Biochemist: The target is a Sel1 repeat family protein from Streptomyces, and the binder is a nanobody; each chain is numbered sequentially from its first residue.
Target sequence: MSVPATPDAALWRLVRAAYDDGHPISMQDAARAAELGYVQGMVVYGIGLGNVGRDAEAEGWLRRSITHGDPMGSVALGTLYLDRGDLDEAERVIRPVAESGNAGAKEALAEIRQRRAARR
Starting nanobody: QVQLVESGGGLVQPGGSLRLSCAASGSISSYDLMGWYRQAPGEQRESVASMTSDGRTNYADSVKGRFTISRDNAKNTVALQMNSLKPEDTAVYYCHAEGRRLGVNFLYWGQGTQVTVSS

Predicted structure:
């Protein structure tokens, strides 16, 4: 999915503020950003969808963000799997990003391993 | 999954009282902000009251002195005590919250509960 040729500057700023700084964003604005092709919007919207139980849609948007190279997409998708107890899929998605140095992925991988040890 | 559920709405005479309650369930353990908006037919949704997790409050001028917001952070609940109700308070009242996960802070909304102040 490509970035729009004429960006929506206000929406872009909202998405960056949410993605970079944790400023509040609505599901409607996140969806608009994802649909316009903003990779950060795909991550933000995917997280929001997962938070409300729309897991198949969340997975779709997060996979799209991963194809555009955003490691936070992998962190978010892995967390979606972790929340459902699917430790194998969570680790498959998280491990490469953690090994490349991403701090959020390292935290997620540690959680996966802790839960795996507790299941024994 | 995050879900906000309101209760406590209904029909009341002018001068009466109602207490609204809202519980947040799901994967988020704490909310930076919880509060209430309302919308009357044909009107835009407006903020009524809000409270931060550390207890700071904000009230619309039209409800100051009559409405009191409170929270139970351990249960992720917010309540609105509405006293001295007026016909102008008739609206659908929506719980709202700001909850953070994976560094992203989302605005969440309940389905709304009707409050009708009428003789």
């Amino acid at each position: 999915m490509s970035v729009p040729a004429t960006p929506d500057a206000a929406l872009w700023r909202l998405v960056r503020a949410a993605y970079d700084d944790g400023h509040p964003i609505s599901m409607q604005d996140a969806a608009r950003a994802a649909e316009l092709g903003y990779v950060q919007g795909m991550v933000v919207y995917g997280i929001g969808l997962g938070n409300v139980g729309r897991d198949a849609e969340a997975e779709g948007w997060l996979r799209r963000s991963i194809t555009h190279g955003d490691p936070m997409g992998s962190v978010a998708l892995g967390t979606l799997y972790l929340d459902r107890g699917d430790l194998d899929e969570a680790e498959r998605v998280i491990r490469p990003v953690a090994e490349s140095g991403n701090a959020g992925a390292k935290e997620a991988l540690a959680e996966i391993r802790q839960r795996r040890a507790a299941r024994r | 999954q995050v879900q906000l559920v309101e209760s406590g709405g209904g029909l009341v005479q002018p001068g009466g009282s109602l207490r609204l309650s809202c519980a947040a369930s799901g994967s988020i353990s704490s909310y930076d902000l919880m509060g209430w908006y309302r919308q009357a037919p044909g009107e835009q949704r407006e903020s009524v009251a809000s409270m931060t997790s550390d207890g700071r409050t904000n009230y619309a001028d039209s409800v100051k002195g009559r409405f009191t917001i409170s929270r139970d952070n351990a249960k992720n609940t917010v309540a609105l005590q509405m006293n001295s109700l007026k016909p102008e308070d008739t609206a659908v009242y929506y719980c709202h919250a700001e909850g953070r996960r994976l560094g992203v802070n989302f605005l969440y909304w309940g389905q709304g509960t009707q409050v009708t102040v009428s003789s």
Every structure and ranking we discuss is a model's prediction, and no experiment has tested any of them. Begin with the triple variant V104F/F106Y/Y108G, all in CDR3. How does it fare?

Structural biologist: It ranks lower than the starting design, which remains the incumbent. In that design, V104 touches the target's V44, F106 fills a greasy patch formed by I25, M27, V44, I47 and G48, and Y108 hydrogen-bonds to N51. The model can't place the three new side chains reliably. Glycine has no side chain to replace the tyrosine's hydrogen bond, which may contribute, but with three replacements made together the loss can't be assigned to any one.

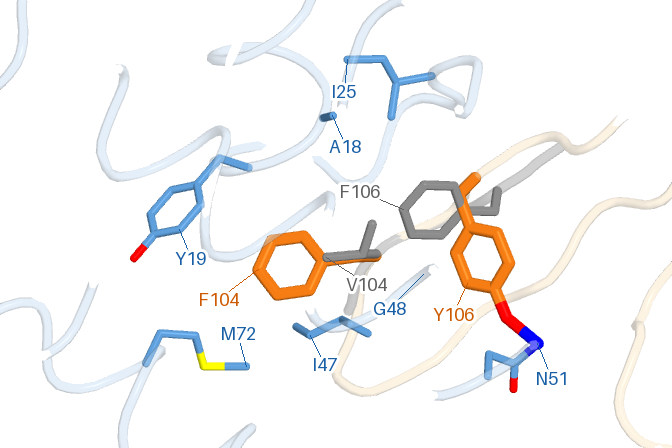
Close-up of V104F and F106Y near target residues I25, I47, G48 and N51, with the old side chains gray, the new ones orange and the target blue. The close-ups each come from a single predicted structure, whose polar contacts are dashed; the description keeps to bonds found in a majority of the models.

Biochemist: Now a single replacement in the same loop, R101S. What does trading a long, charged side chain for a short, polar one do?

Structural biologist: Predicted affinity is essentially unchanged, so the incumbent stays. R101 lies against the target's N51 and forms a salt bridge with D83. S101 is too short and has no charge to keep that bridge, but it gains a hydrogen bond to N51. Perhaps the new bond offsets the lost one. Either way, the salt bridge seems to add little here.

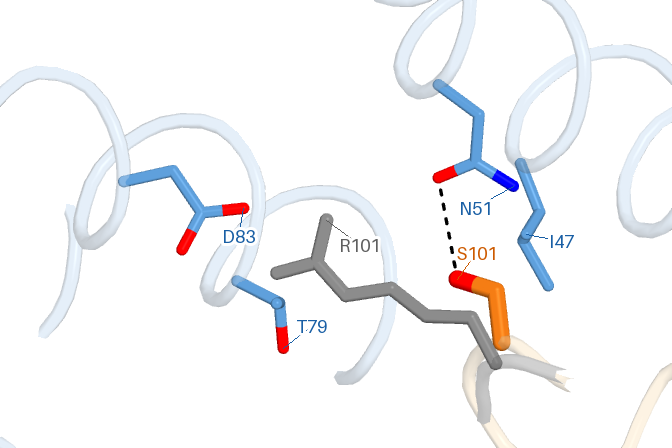
Close-up of R101S with target residues I47, N51, T79 and D83.

Biochemist: Next is F106D, alone, at the phenylalanine you described.

Structural biologist: The modelled interaction gets much weaker, and F106 is kept. The phenylalanine sits among I25, M27, V44, I47 and G48 of the target, a mostly nonpolar surface. Aspartate is smaller and negatively charged, and its position in the model is uncertain. The likely reason is that a charge is costly to bury against greasy neighbors. As the only change, it carries the whole predicted loss.

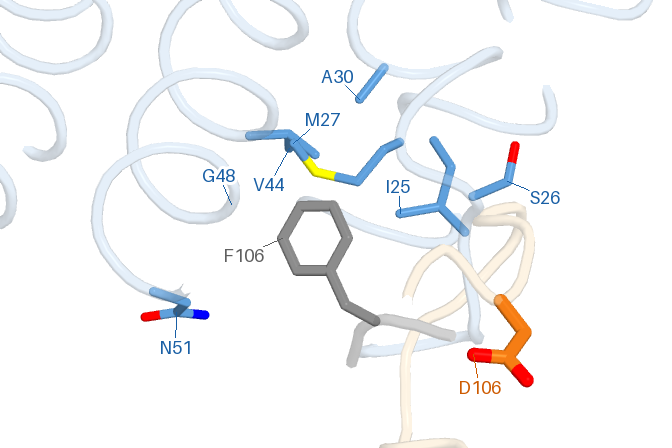
Close-up of F106D, laid onto the earlier design's pose, with target residues I25, M27, V44 and G48.

Biochemist: Then a triple in CDR3: L102T/V104I/Y108F.

Structural biologist: This variant is expected to be a weaker binder than the incumbent, which doesn't change. L102 nestles among the target's I47, M72, A76 and T79, V104 meets V44, and Y108 hydrogen-bonds to N51. None of the replacements gets a dependable position. Threonine is more polar than leucine, so it may suit that nonpolar pocket less well, but this trial can't separate its effect from the other two.

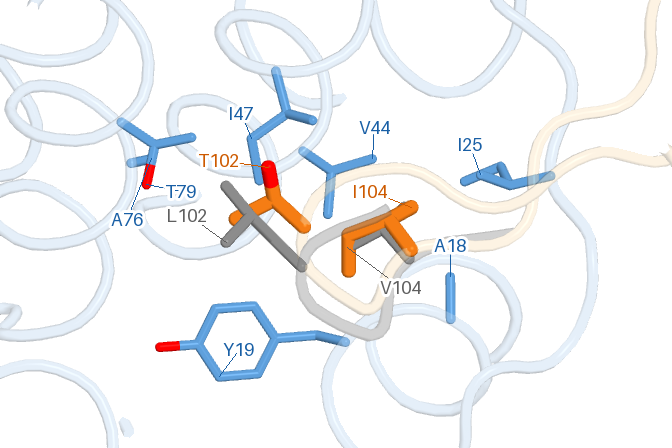
Close-up of L102T and V104I with target residues V44, I47, A76 and T79.

Biochemist: Y108F also appears on its own. It removes only a hydroxyl group, so what happens?

Structural biologist: It ranks lower by itself, and Y108 stays in the incumbent. The tyrosine hydrogen-bonds to the target's N51. Phenylalanine keeps the ring but can't make that bond through its side chain, and the model is unsure where the ring goes. The missing hydroxyl is the probable cause, since nothing else in the sequence differs.

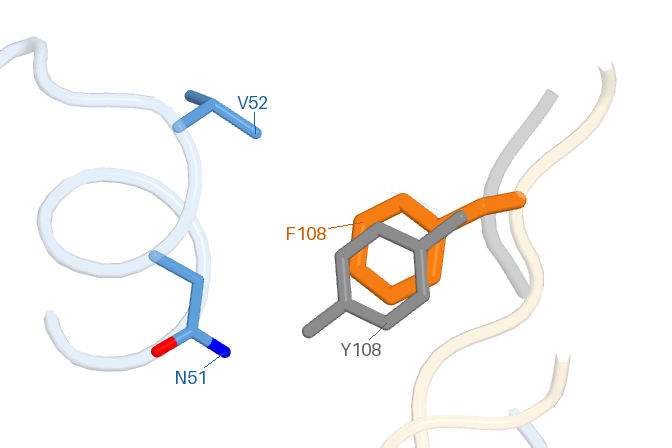
Close-up of Y108F with target residues N51 and V52.

Biochemist: Move one position back, to L107G.

Structural biologist: Predicted affinity is lower, so the leucine is retained. L107 does two jobs: its side chain rests against P24 and I25 in a target loop, and its backbone hydrogen-bonds with the backbone of I25. Glycine removes the side chain and makes the chain more flexible. That flexibility may disturb the backbone pairing, although the model gives no firm placement from which to confirm it.

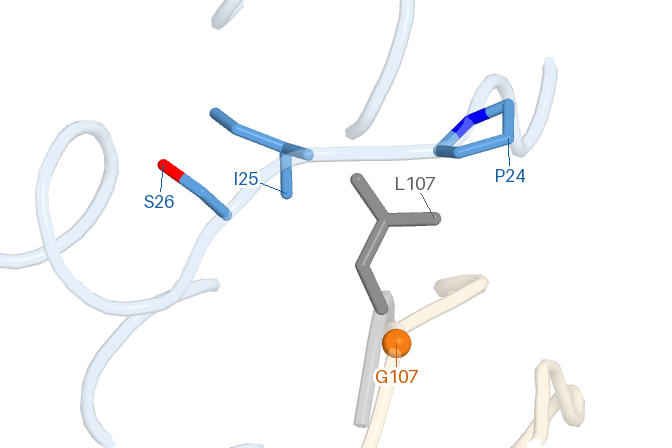
Close-up of L107G with target residues P24, I25 and S26.

Biochemist: What about R101H/L102I/L107Y, still built on the starting design?

Structural biologist: The modelled interaction weakens, and none of the three is adopted. The incumbent has R101 bridged to D83, L102 among I47, M72, A76 and T79, and L107 against P24 and I25. All three contact sets become uncertain. Histidine is a less dependable positive charge than arginine, but R101S showed that losing the salt bridge need not matter. The contacts therefore don't identify a culprit.

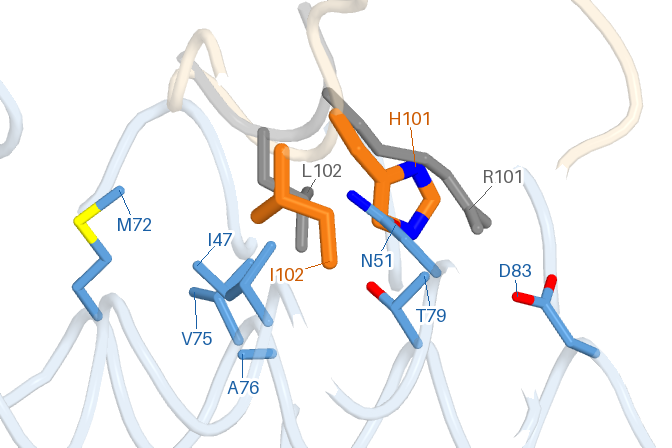
Close-up of R101H and L102I with target residues I47, N51, M72 and D83.

Biochemist: Another triple: R100K/L102F/N105A.

Structural biologist: It is predicted to bind less well than the incumbent, which carries on. R100 uses its side chain to hydrogen-bond to the backbone of the target's G22. N105 touches P24 and pairs backbone to backbone with I25, while L102 occupies its nonpolar pocket. No new side chain is placed with confidence. Phenylalanine's larger, flatter shape could fit poorly where leucine sat, but the other two replacements may be just as responsible.

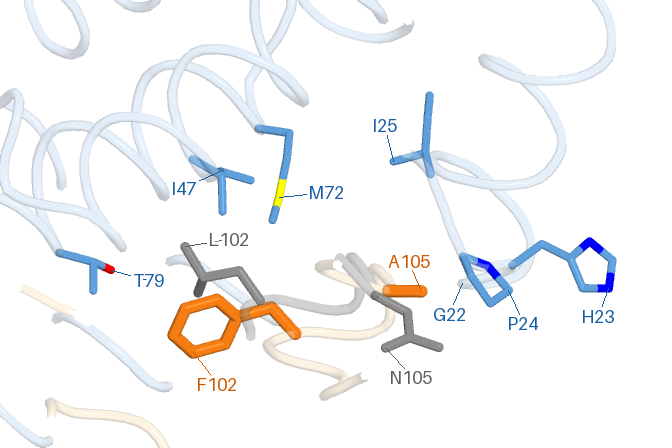
Close-up of L102F and N105A, laid onto the earlier design's pose, with target residues P24, I25, I47 and M72.

Biochemist: And F106P/L107M, two neighbors changed together?

Structural biologist: Predicted affinity falls sharply, and both original residues stay. F106 contacts I25, M27, V44, I47 and G48; L107 contacts P24 and I25 and holds a backbone bond to I25. Proline lacks the aromatic ring and also restricts the backbone, so it is a plausible source of trouble. Still, the pair was not split, and neither residue is modelled reliably.

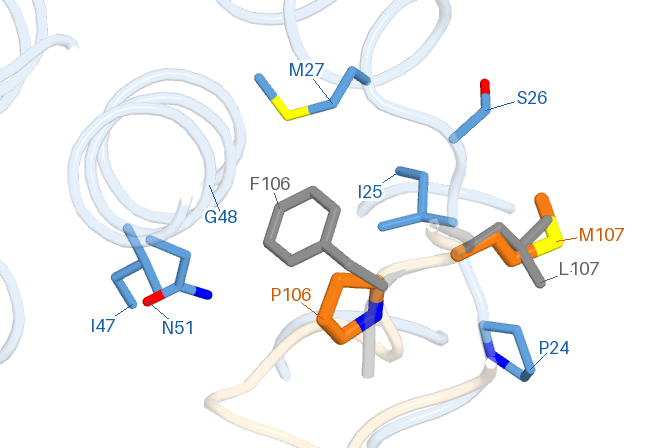
Close-up of F106P and L107M, laid onto the earlier design's pose, with target residues P24, I25, M27 and I47.

Biochemist: Consider L102I/V104T/F106H, which spans three of the loop's nonpolar positions.

Structural biologist: It ranks far below the incumbent, so the starting residues remain. They give L102 its contacts with I47, M72, A76 and T79, V104 its touch on V44, and F106 its broad greasy footprint. The replacements have no trustworthy positions. Threonine and histidine both add polarity to a nonpolar surface, which may explain the drop, though their shares can't be separated.

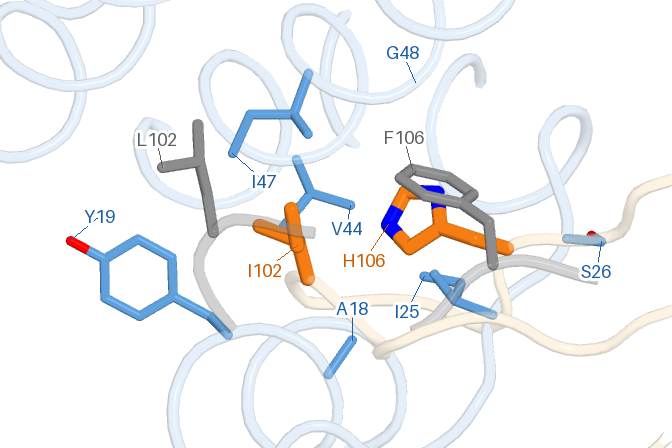
Close-up of L102I and F106H, laid onto the earlier design's pose, with target residues I25, V44, I47 and G48.

Biochemist: R101S returns with two replacements outside CDR3: S29T in CDR1 and D54G in CDR2. What does the trio do?

Structural biologist: The predictions hardly separate it from the incumbent, which is kept. S29 and D54 have no lasting contact with the target, and neither do T29 and G54. At 101, serine again gives up the D83 salt bridge and hydrogen-bonds to N51. The simplest reading is that the two outer replacements do little because they don't touch the target.

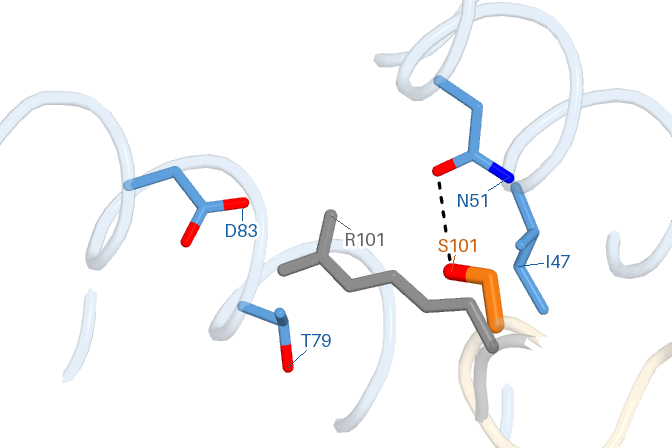
Close-up of R101S with target residues I47, N51, T79 and D83.

Biochemist: Back to a single replacement, R100L.

Structural biologist: It is expected to be a weaker binder, and R100 stays. The arginine's side chain hydrogen-bonds to the backbone of the target's G22. Leucine's side chain can't hydrogen-bond at all, and the model doesn't settle on a place for it. Losing that bond is the likely explanation.

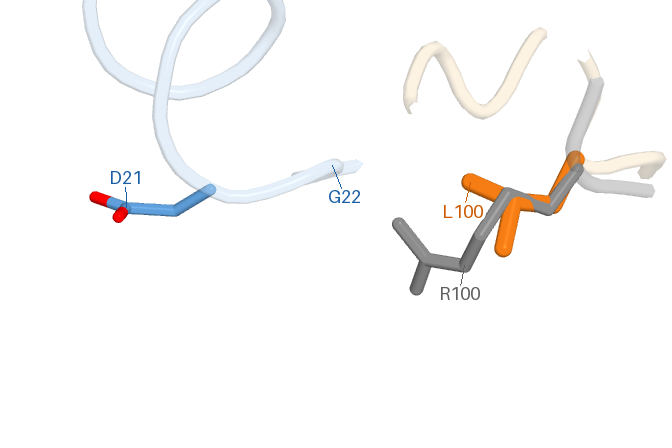
Close-up of R100L with target residues D21 and G22.

Biochemist: L102W, alone, puts the largest side chain in place of leucine. How does that turn out?

Structural biologist: The variant ranks lower, and the incumbent keeps L102. Leucine fits among I47, M72, A76 and T79 of the target. Tryptophan is also largely nonpolar but much bulkier, and its modelled position is unreliable. Size is thus the likelier problem, since greasy character alone evidently doesn't satisfy this site.

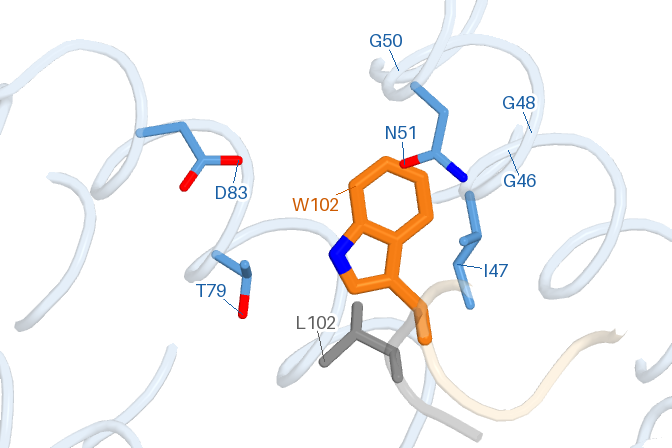
Close-up of L102W, laid onto the earlier design's pose, with target residues I47, G48, N51 and T79.

Biochemist: Next, G103K/F106S.

Structural biologist: The modelled interaction becomes much weaker, and neither replacement is carried forward. G103 makes only slight contact with A18 and G22, whereas F106 covers I25, M27, V44, I47 and G48. Neither new residue has a clear position. Serine is small and polar, so it can't replace the phenylalanine's nonpolar surface. That probably matters, but the added lysine may also contribute.

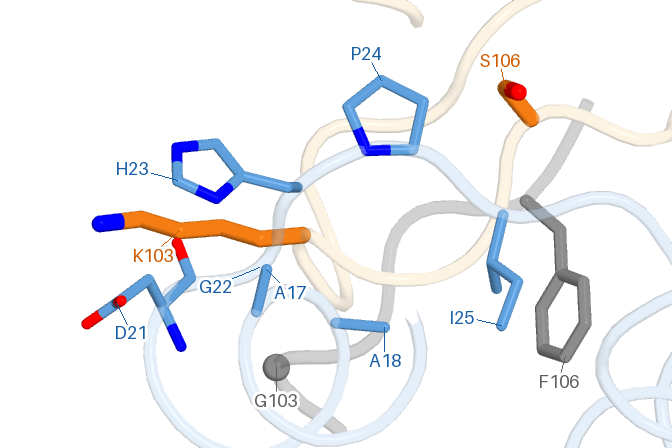
Close-up of G103K and F106S, laid onto the earlier design's pose, with target residues A18, G22, P24 and I25.

Biochemist: Now G99H/L102I, again on the starting design.

Structural biologist: Predicted affinity is far higher, and this variant becomes the incumbent with both replacements. G99 had no steady target contact; H99 now lies against N51. I102 keeps I47, A76 and T79 but loses M72. Elsewhere, S27 in CDR1 gains contact with V52, while L107 lets go of I25's side chain. The added histidine surface may help, but the two replacements were never tested apart.

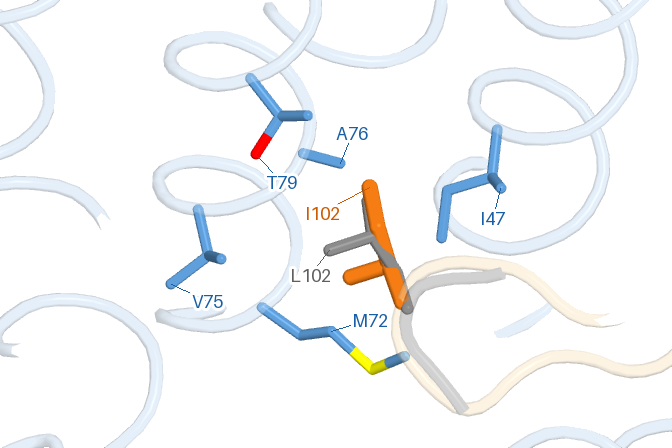
Close-up of L102I with target residues I47, M72, A76 and T79.

Biochemist: On that new incumbent, try L107A.

Structural biologist: It is predicted to be a stronger binder, so A107 joins H99 and I102 in the incumbent. L107 had been touching P24 and pairing its backbone with I25. Alanine gives up the P24 contact but keeps the backbone bond. That suggests the bond matters more here than side-chain bulk, though the contacts don't show why a smaller residue should be better rather than merely equal.

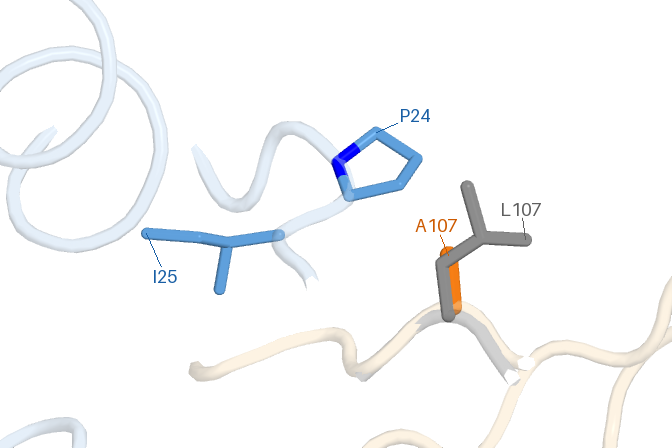
Close-up of L107A with target residues P24 and I25.

Biochemist: And S29T/I102L/V104I on top of that, which restores the original leucine at 102?

Structural biologist: This ranks higher again, and all three replacements are carried forward. L102 regains M72 alongside I47, A76 and T79. I104 keeps V44 but loses the contact with I47 that V104 had in the incumbent, while R101 picks up I47. T29, like S29, has no steady contact. Leucine's recovered nonpolar contact may help, but the gain belongs to the set.

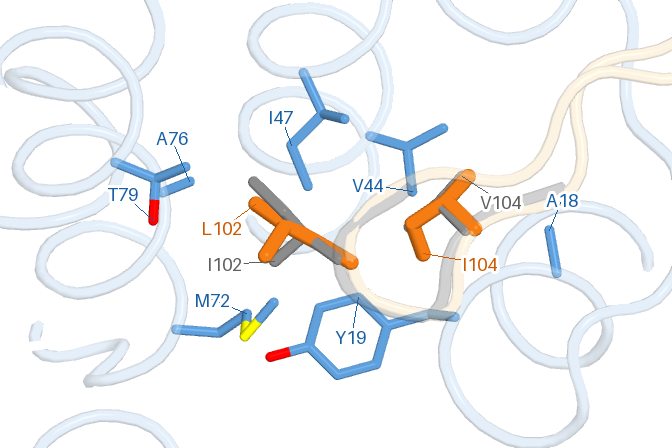
Close-up of I102L and V104I with target residues V44, I47, M72 and A76.

Biochemist: So which design is best overall, and how does it compare with the start?

Structural biologist: That latest variant is the best, and it ranks far above the start in the predictions. Its net replacements are S29T, G99H, V104I and L107A.
Final nanobody: QVQLVESGGGLVQPGGSLRLSCAASGSITSYDLMGWYRQAPGEQRESVASMTSDGRTNYADSVKGRFTISRDNAKNTVALQMNSLKPEDTAVYYCHAEHRRLGINFAYWGQGTQVTVSS

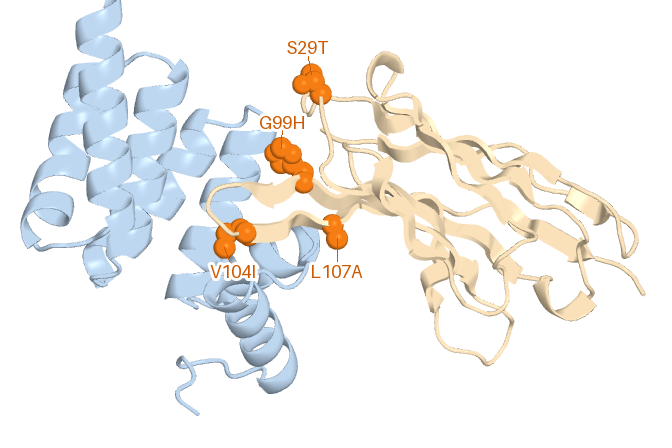
The whole final complex, with the target pale blue, the binder pale orange, and the side chains that differ from the start shown as orange spheres.

Biochemist: What does this target want from a binder?

Structural biologist: The predictions favor a CDR3 that puts nonpolar side chains on the target's greasy patch and secures the edges with hydrogen bonds. Position 106 is the clearest case: keep phenylalanine. Aspartate alone is predicted to be very damaging, and every variant with proline, histidine, serine or tyrosine there also ranks lower, though always alongside other replacements.

At 102, leucine is the safest choice. Tryptophan alone looks too large, while isoleucine appears in both losing and winning combinations. Position 104 suits a modest aliphatic residue, valine or isoleucine; phenylalanine and threonine appear only in losing combinations.

At 107, preserve the backbone bond to I25. Alanine does so and is favored, whereas glycine ranked lower, albeit in the starting background. Keep arginine at 100 for its bond to G22, and tyrosine at 108 over phenylalanine. In the final model, Y108 is listed against M27 rather than N51, so its role may shift.

Histidine at 99 is promising but was tested only with L102I. Position 101 is more forgiving: serine matched arginine in the starting background. Above all, avoid putting charge or polarity into the greasy center, and don't assume that a bigger side chain will raise predicted affinity.